# Tuning a two-helix minibinder against a cold-shock domain protein

The starting design is a 72-residue minibinder whose two helices lie across a CSD domain-containing protein from Alphaproteobacteria.

Target sequence: MASGPEIGATVKWFNSEKGYGFVELADGSGDVFLHANALSQIGHEGVSPGATLVVRIGQGPKGRQVAEVISVDESTAQPERPRSAGGGFGGAPRSGGFARAPRPAPDMSFAEEIRGTVKWYNATKGFGFITPDGGGKDIFVHASALERSGLSSLNEGQTANVKVVQGQKGPEAAQIDPA

Starting binder: SPFSEWEREQAMRVTAWELDEAIDRIREEARRRGLSKAELRALINRRIDEFLREFEEFWEEMRRRAAAAAAQ

This is the structural model for those sequences.
Amino acid sequence: MASGPEIGATVKWFNSEKGYGFVELADGSGDVFLHANALSQIGHEGVSPGATLVVRIGQGPKGRQVAEVISVDESTAQPERPRSAGGGFGGAPRSGGFARAPRPAPDMSFAEEIRGTVKWYNATKGFGFITPDGGGKDIFVHASALERSGLSSLNEGQTANVKVVQGQKGPEAAQIDPA
Amino acid sequence: SPFSEWEREQAMRVTAWELDEAIDRIREEARRRGLSKAELRALINRRIDEFLREFEEFWEEMRRRAAAAAAQ
């Protein structure tokens, strides 16, 4: 029976203490989740950022993820990547603002205002998407953008003017003004 | 699917942040209780498996809602 293809991948990050990370597929299809269990099957406890893997991608009840790690090449690891995940998830503040995300505010220097319609937003999970009126990729909305905008939630079908920044993986809402 | 791989990827990254916090709580609890490394790993792996299944159920629900809206 045909199995899925073997695909090259590069480790974006992996935290062995937390048991997961993400890899970028060489075929340009995007990033996929890497569970420590796939590495342990070939005797690895973890991998370094920039290391090269050969993997197979799975489908099923756990969805798109690394199903099998065939090989690991640490010689390609990038020494200038952010600090390894070992002792420190670097720099995150720990005082009273134990916020959900030690994620930086979006860089507003590229922001543009786009009108769109809320595709969905899940307040319990803290994210959703807005469909731009003019077409193009849906705009990712994190709860932090709602907080910056004085909002607690959005309703499916609600229209809004959105200040959009281009993140490394696509458009993200920096600020939202319901229309 | 009415959603691009990019949309799924962003949703996964955000919910994985919540997983990261849950794993920190598991690690602190394990330290307090004196669990072995093997016991800790098993707890973390179970939580990751739950997370992946929960995410797929959520994503399937979003896909179903989009299909229902298109049929209207």
């Amino acid at each position: 029976m045909a199995s899925g293809p073997e695909i090259g991948a590069t480790v974006k990050w992996f935290n062995s203490e937390k048991g997961y990370g993400f890899v970028e597929l060489a075929d340009g299809s995007g990033d996929v989740f890497l569970h420590a269990n796939a590495l342990s099957q070939i005797g690895h406890e973890g991998v370094s950022p920039g290391a090269t893997l050969v993997v197979r991608i799975g489908q099923g009840p756990k969805g798109r993820q690394v199903a099998e790690v065939i090989s690991v090449d640490e010689s390609t690891a990038q020494p200038e990547r952010p600090r390894s995940a070992g002792g420190g998830f670097g720099g995150a503040p720990r005082s009273g603002g134990f916020a959900r995300a030690p994620r930086p505010a979006p860089d507003m220097s590229f922001a543009e205002e786009i009108r769109g319609t809320v595709k969905w937003y899940n307040a319990t999970k803290g994210f959703g998407f807005i469909t731009p009126d003019g077409g193009g990729k849906d705009i990712f909305v994190h709860a932090s953008a709602l907080e910056r905008s004085g909002l607690s939630s959005l309703n499916e079908g609600q229209t809004a003017n959105v200040k959009v920044v281009q993140g490394q993986k696509g458009p993200e809402a920096a600020q939202i003004d319901p229309a | 699917s009415p959603f691009s791989e990019w949309e799924r990827e962003q949703a996964m990254r955000v919910t994985a942040w919540e997983l990261d916090e849950a794993i920190d709580r598991i690690r602190e609890e394990a330290r307090r209780r004196g669990l072995s490394k093997a016991e800790l790993r098993a707890l973390i792996n179970r939580r990751i498996d739950e997370f992946l299944r929960e995410f797929e159920e959520f994503w399937e629900e979003m896909r179903r809602r989009a299909a229902a809206a298109a049929a209207q």

Both helices reach two aromatic patches on the target, one formed by Y20, F22 and F33, the other by W120, F127, F129 and F140. Charged residues border each patch. All structures and outcomes here are computed, not measured.

Each mutant is made from the best design so far, the incumbent, and compared with it. Mutations always refer to the binder.

## Helix 1 and the neighboring face of helix 2

In our computational screen, Q10R with R13Y is predicted to strengthen binding. Binder R10 keeps the glutamine's contacts with target F129 and F140 and adds a salt bridge to target E172. Where R13 only grazed target K169, Y13 rests against target F22, D31 and K169 and hydrogen-bonds to D31. Either the charge pair or the added ring could be responsible, and both mutations carry forward.

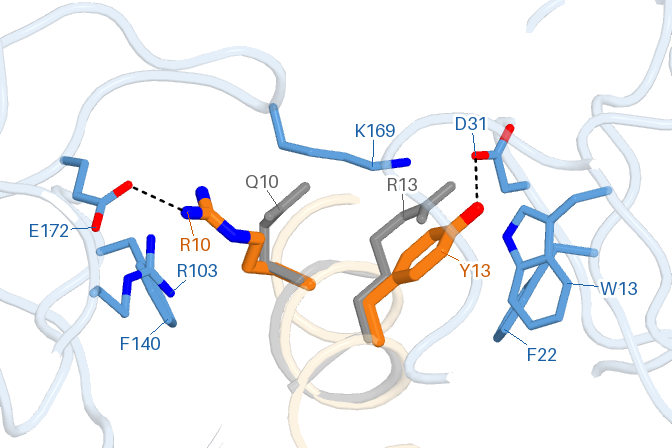
R13Y and Q10R, with old side chains gray, new ones orange, and target residues including F22, D31, K169 and E172 blue. In every panel, a dashed line is a polar contact in that particular model; some don't hold up in repeat predictions, and the text doesn't count them.

Our calculations indicate that P2T with D24W strongly disfavors complex formation. In the incumbent, the binder's P2 backbone hydrogen-bonds to target K119, and its D24 pairs with target K18. The mutant cannot be placed reliably, so its contacts are unknown, although tryptophan cannot supply that salt bridge. The incumbent stays.

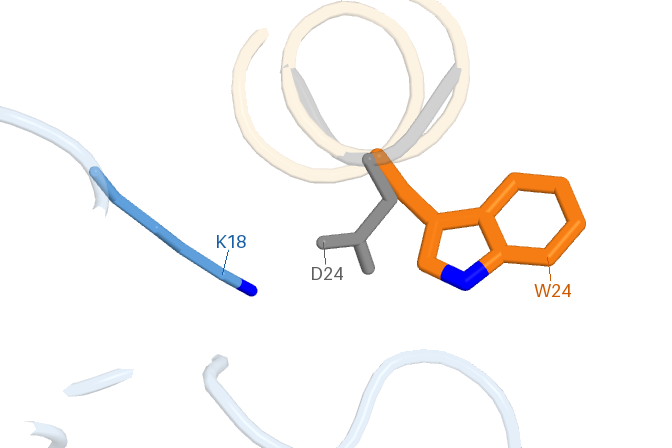
D24W laid onto the earlier design's pose, beside target K18.

For E18A with L52I, predicted affinity falls far below the incumbent's. Alanine gives up the salt bridge to target K125. Isoleucine still touches target F33 but trades target K62 for G63 and Q65, while binder L19 and I48 both lose F33. The missing charge, disturbed packing around that ring, or both may be the cause. Neither mutation is kept.

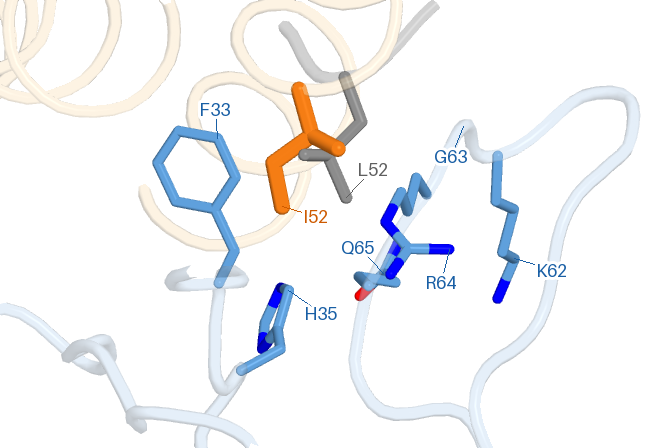
L52I among target F33, K62, G63 and Q65.

Incorporating Y13R and V14I is expected to reduce affinity. The restored arginine touches target F22 and forms a salt bridge with target D31, but it loses target K169 and sits near the like charge of target K12. Binder I14 keeps valine's partners and adds target H142, while binder D20 loses its bridge to target K18. This fits a preference for tyrosine at 13 without isolating it, and the incumbent stands.

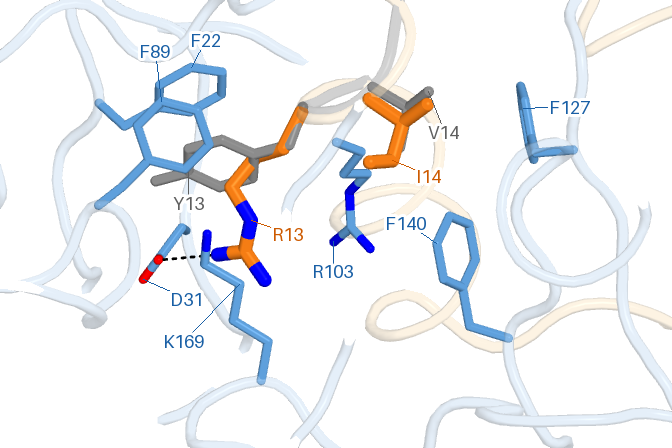
Y13R and V14I with target F22, D31, F127, F140 and K169.

The binder with E21Q and I48Q is a far weaker predicted hit than the incumbent. Binder E21 only brushed target R100, whereas I48 nestled against target G19, F33 and H35. No dependable complex emerges for the mutant, which is dropped. The likelier culprit is the polar amide at 48, since burying it costs hydrogen bonds to water.

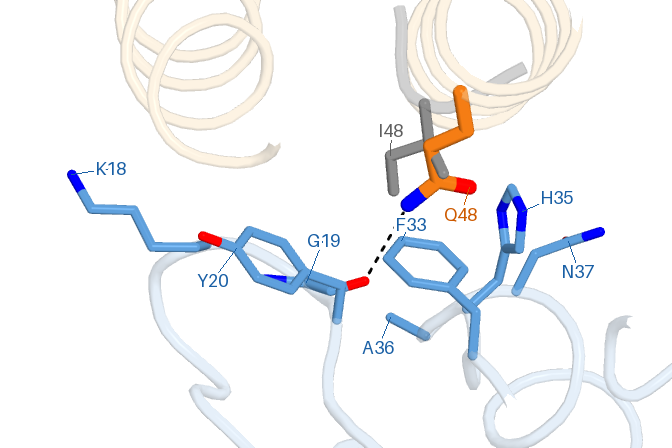
I48Q near target G19, Y20, F33 and H35.

M12I with L19E is predicted in our screen to weaken binding greatly. Binder M12 lay against target F22, and L19 against target Y20 and F33. The mutant's placement is uncertain, but a carboxylate would be a poor replacement for leucine beside those rings. Branching at 12 may also matter, and both mutations are discarded.

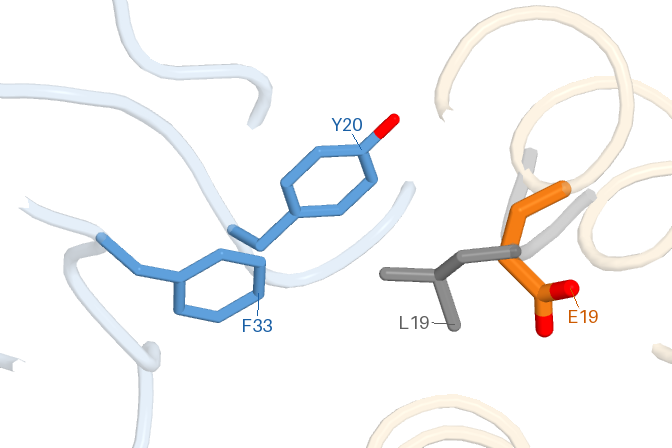
L19E laid onto the earlier design's pose, with target Y20 and F33.

According to our calculations, E9F with R41S strongly disfavors the complex. Despite lying near the negative charge of target D31, binder E9 hydrogen-bonded to that residue's backbone and paired with target K169. Binder R41 reached the backbone of target S16. There is no trustworthy mutant structure to inspect, but phenylalanine cannot make such polar links and serine may be too short. The incumbent is unchanged.

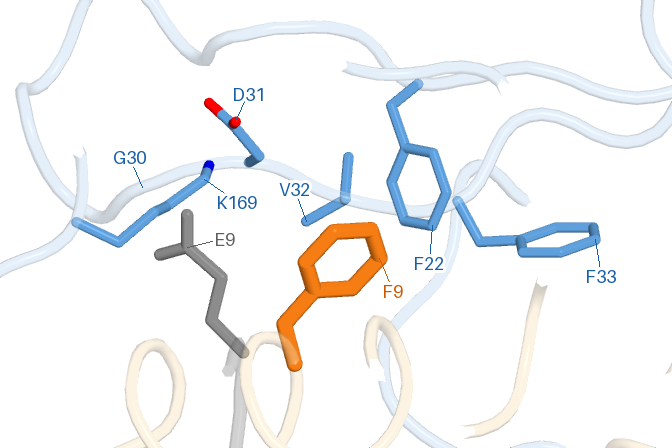
E9F laid onto the earlier design's pose, near target G30, D31 and K169.

## Around target W120, F127 and F129

With W17P and F58E, modelled affinity is sharply diminished. Binder position 17 shifts from target P93 to F98, and proline inside a helix tends to disrupt its backbone hydrogen bonds. Binder F58 covered target W120, N122, K125 and F127, whereas glutamate offers only a salt bridge to K125. Helix strain and lost aromatic packing are both plausible costs, and the pair is dropped.

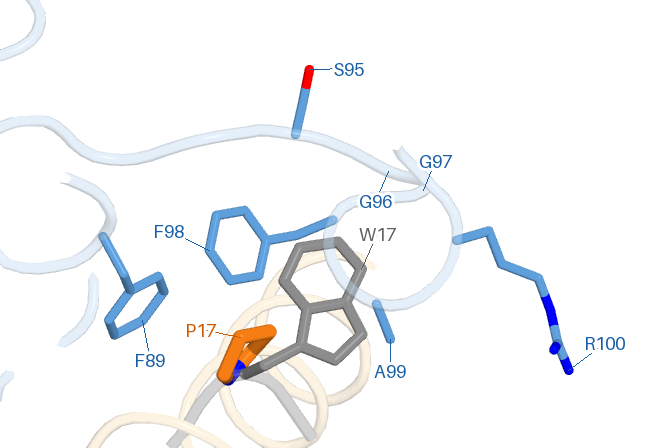
W17P with target F89 and the stretch from S95 to R100.

Introducing L52D and F58N is expected to cut affinity severely. Binder L52 leaned on target F33 and K62, while F58 served the patch around target W120 and F127. The mutant finds no convincing position, perhaps because short polar side chains strip hydrophobic cover from both patches at once. The incumbent holds.

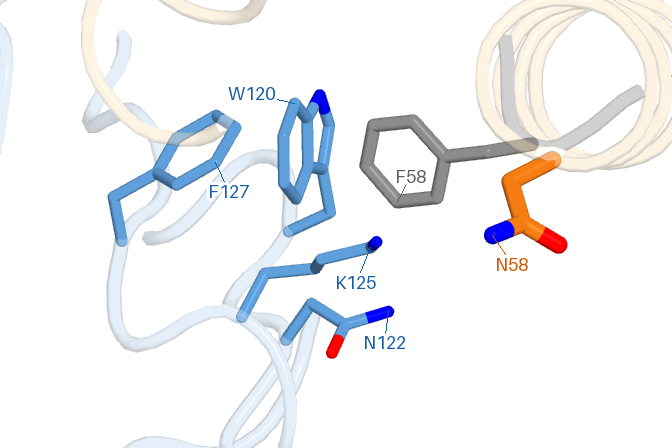
F58N laid onto the earlier design's pose, with target W120, N122, K125 and F127.

The mutant carrying E7Y and V14I is a much weaker computed hit. Binder Y7 keeps target F129 and gains target F140 and a hydrogen bond to the backbone of target P171, but forfeits the salt bridge to target K119. Binder I14 exchanges target F127 for H142, and binder F3 and R10 lose target K119 and F129, respectively. The new contacts apparently fail to repay these losses, and neither mutation is retained.

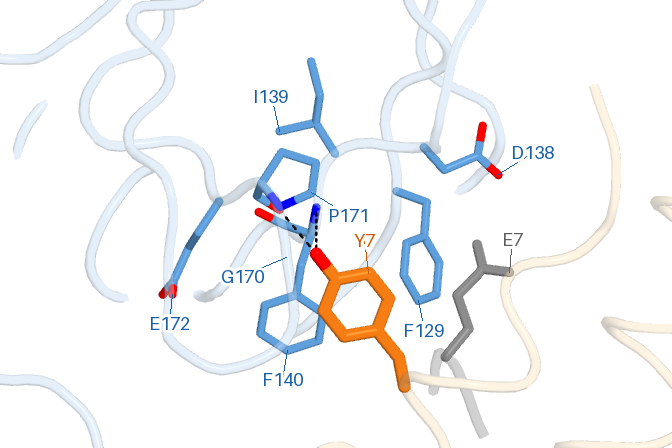
E7Y among target F129, D138, F140 and P171.

## The helix ends and the rim of the interface

In our screen, W6Y with A66V is predicted to strengthen binding. Tryptophan spread across target F129, K137, D138 and K169 through P171, while the smaller tyrosine touches K137 and hydrogen-bonds to the D138 backbone. Binder A66 had no stable partner, but valine reaches target W120. Binder R10 also gains a hydrogen bond to the backbone of target P171. Extra cover on W120 or an easier fit at 6 could explain the gain, and this mutant becomes the incumbent.

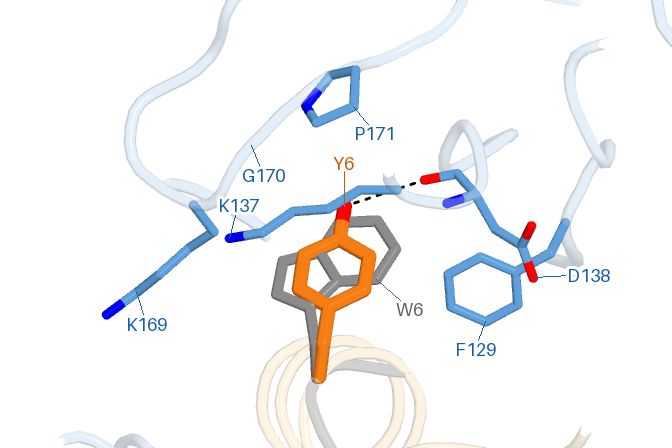
W6Y with target F129, K137, D138, K169 and P171.

Our calculations indicate that I44R with A69R favors complex formation. Both original residues made only glancing contact. Binder R44 now hydrogen-bonds to the backbones of target S16 and E17 and lies along target K18 and G19. Binder R69 bonds to the backbone of target K119 and forms a salt bridge with target E156. Arginine's reach seems to suit these polar edges, though the two contributions cannot be separated. Both carry forward.

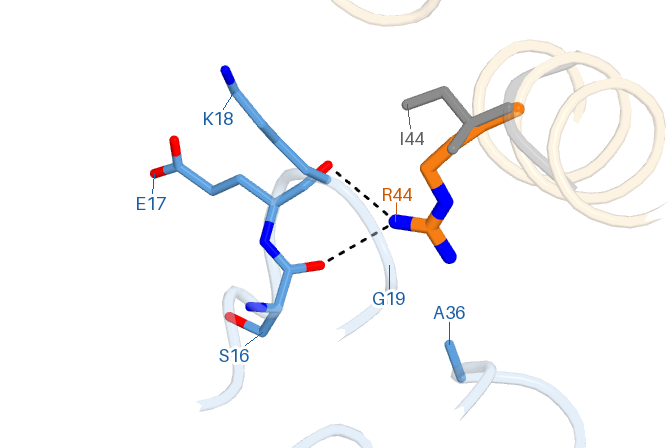
I44R beside target S16, E17, K18 and G19.

For P2L with M62Q, predicted affinity stays about level with the incumbent's. Binder position 2 bonds to target K119 through its backbone, which leucine preserves, and glutamine touches target W120 as methionine did. The tolerance at 2 hints that D24W was the greater problem in the earlier P2T mutant, although threonine is never tested alone. Neither mutation is adopted.

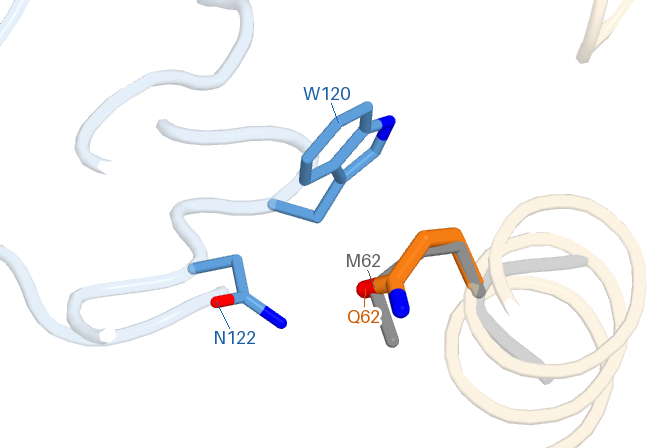
M62Q beside target W120 and N122.

## Across target F22, F33 and F140

Incorporating R8Q and V14N is expected to reduce affinity sharply. Binder R8 lay against target R64 and bonded to its backbone, while V14 sat against target F127 and F140. The modelled complex is too uncertain to show new contacts. Asparagine is probably a poor partner for those phenylalanines, and the shorter side chain at 8 may add to the loss. The incumbent remains.

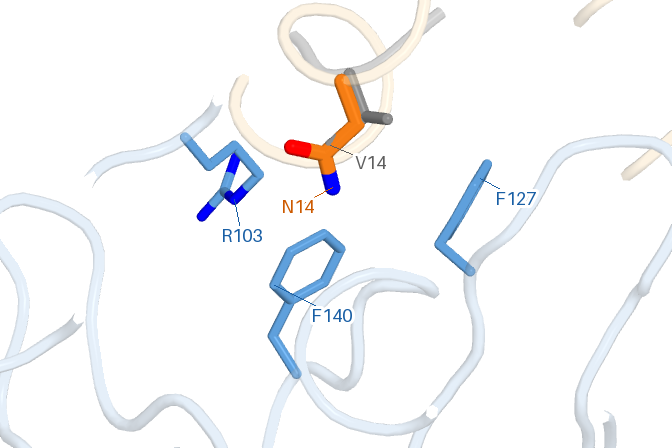
V14N laid onto the earlier design's pose, with target R103, F127 and F140.

The binder with I48V and E56Q is a far weaker predicted hit. Valine retains target F33 and H35 but no longer reaches target G19, and position 56 keeps target P61 while swapping G63 for K62. Distant contacts shift too, with binder R8 losing its bond to the backbone of target R64. An underfilled site at 48 is possible, but these modest changes do not fully explain so large a drop. The pair is rejected.

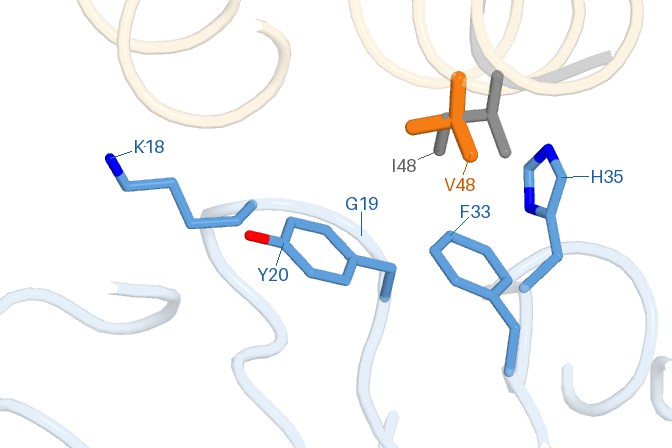
I48V with target G19, Y20, F33 and H35.

Y13W with R44H is predicted in our screen to weaken binding greatly. Tryptophan keeps tyrosine's contacts with target F22, D31 and K169, including the hydrogen bond. Histidine retains the bond to the backbone of target E17 but loses target S16, K18 and G19. The contacts therefore point toward position 44, though a cost from the bulkier ring at 13 cannot be excluded. The incumbent stays.

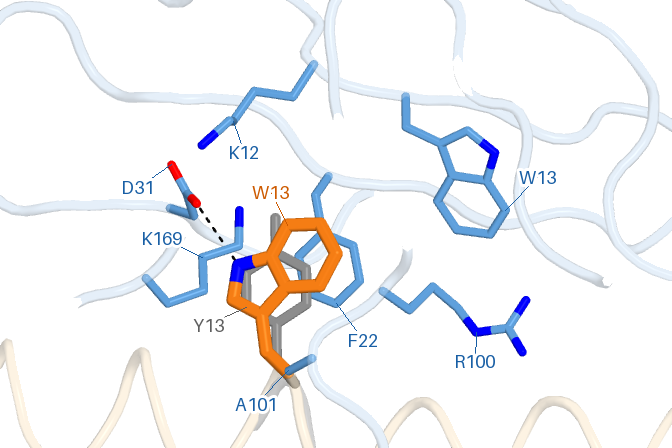
Y13W among target K12, F22, D31 and K169.

## What this target wants from a binder

The best design overall carries W6Y, Q10R, R13Y, I44R, A66V and A69R. It is predicted to bind far better than the start, and its interface is modelled with confidence.

Final binder: SPFSEYERERAMYVTAWELDEAIDRIREEARRRGLSKAELRALRNRRIDEFLREFEEFWEEMRRRVAARAAQ

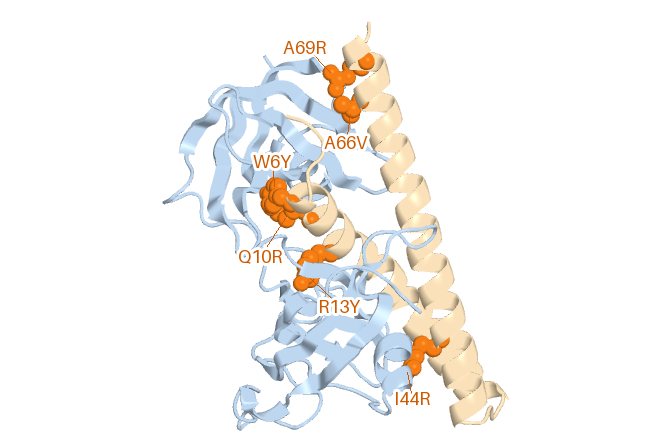
The whole final complex, with the target pale blue, the binder pale orange, and side chains that differ from the start as orange spheres.

Because the mutations come in pairs, preferences at single positions are inferences. The predictions favor close-fitting hydrophobic cover on both aromatic patches. Binder L19, I48 and L52 surround target F33, binder V14 meets target F127 and F140, and binder F58 and V66 cover target W120. Tyrosine appears to suit binder positions 6 and 13, where it combines packing with a hydrogen bond.

Around those patches, the predictions favor arginine at binder positions 10, 44 and 69, reaching target E172, the target's S16–E17 backbone and target E156, respectively. They also favor keeping binder E7 opposite target K119, binder E18 opposite target K125, and binder D20 and D24 opposite target K18.

They argue against polar or charged side chains at binder positions 14, 19, 48, 52 and 58, proline within helix 1, and aromatic replacements for the acids at 7, 9 and 24. Even V14I, I48V and L52I appear only in mutants with weaker predicted binding, so shape seems to matter along with hydrophobicity. The predicted gains come from preserving that core while giving loosely engaged positions side chains that reach the target.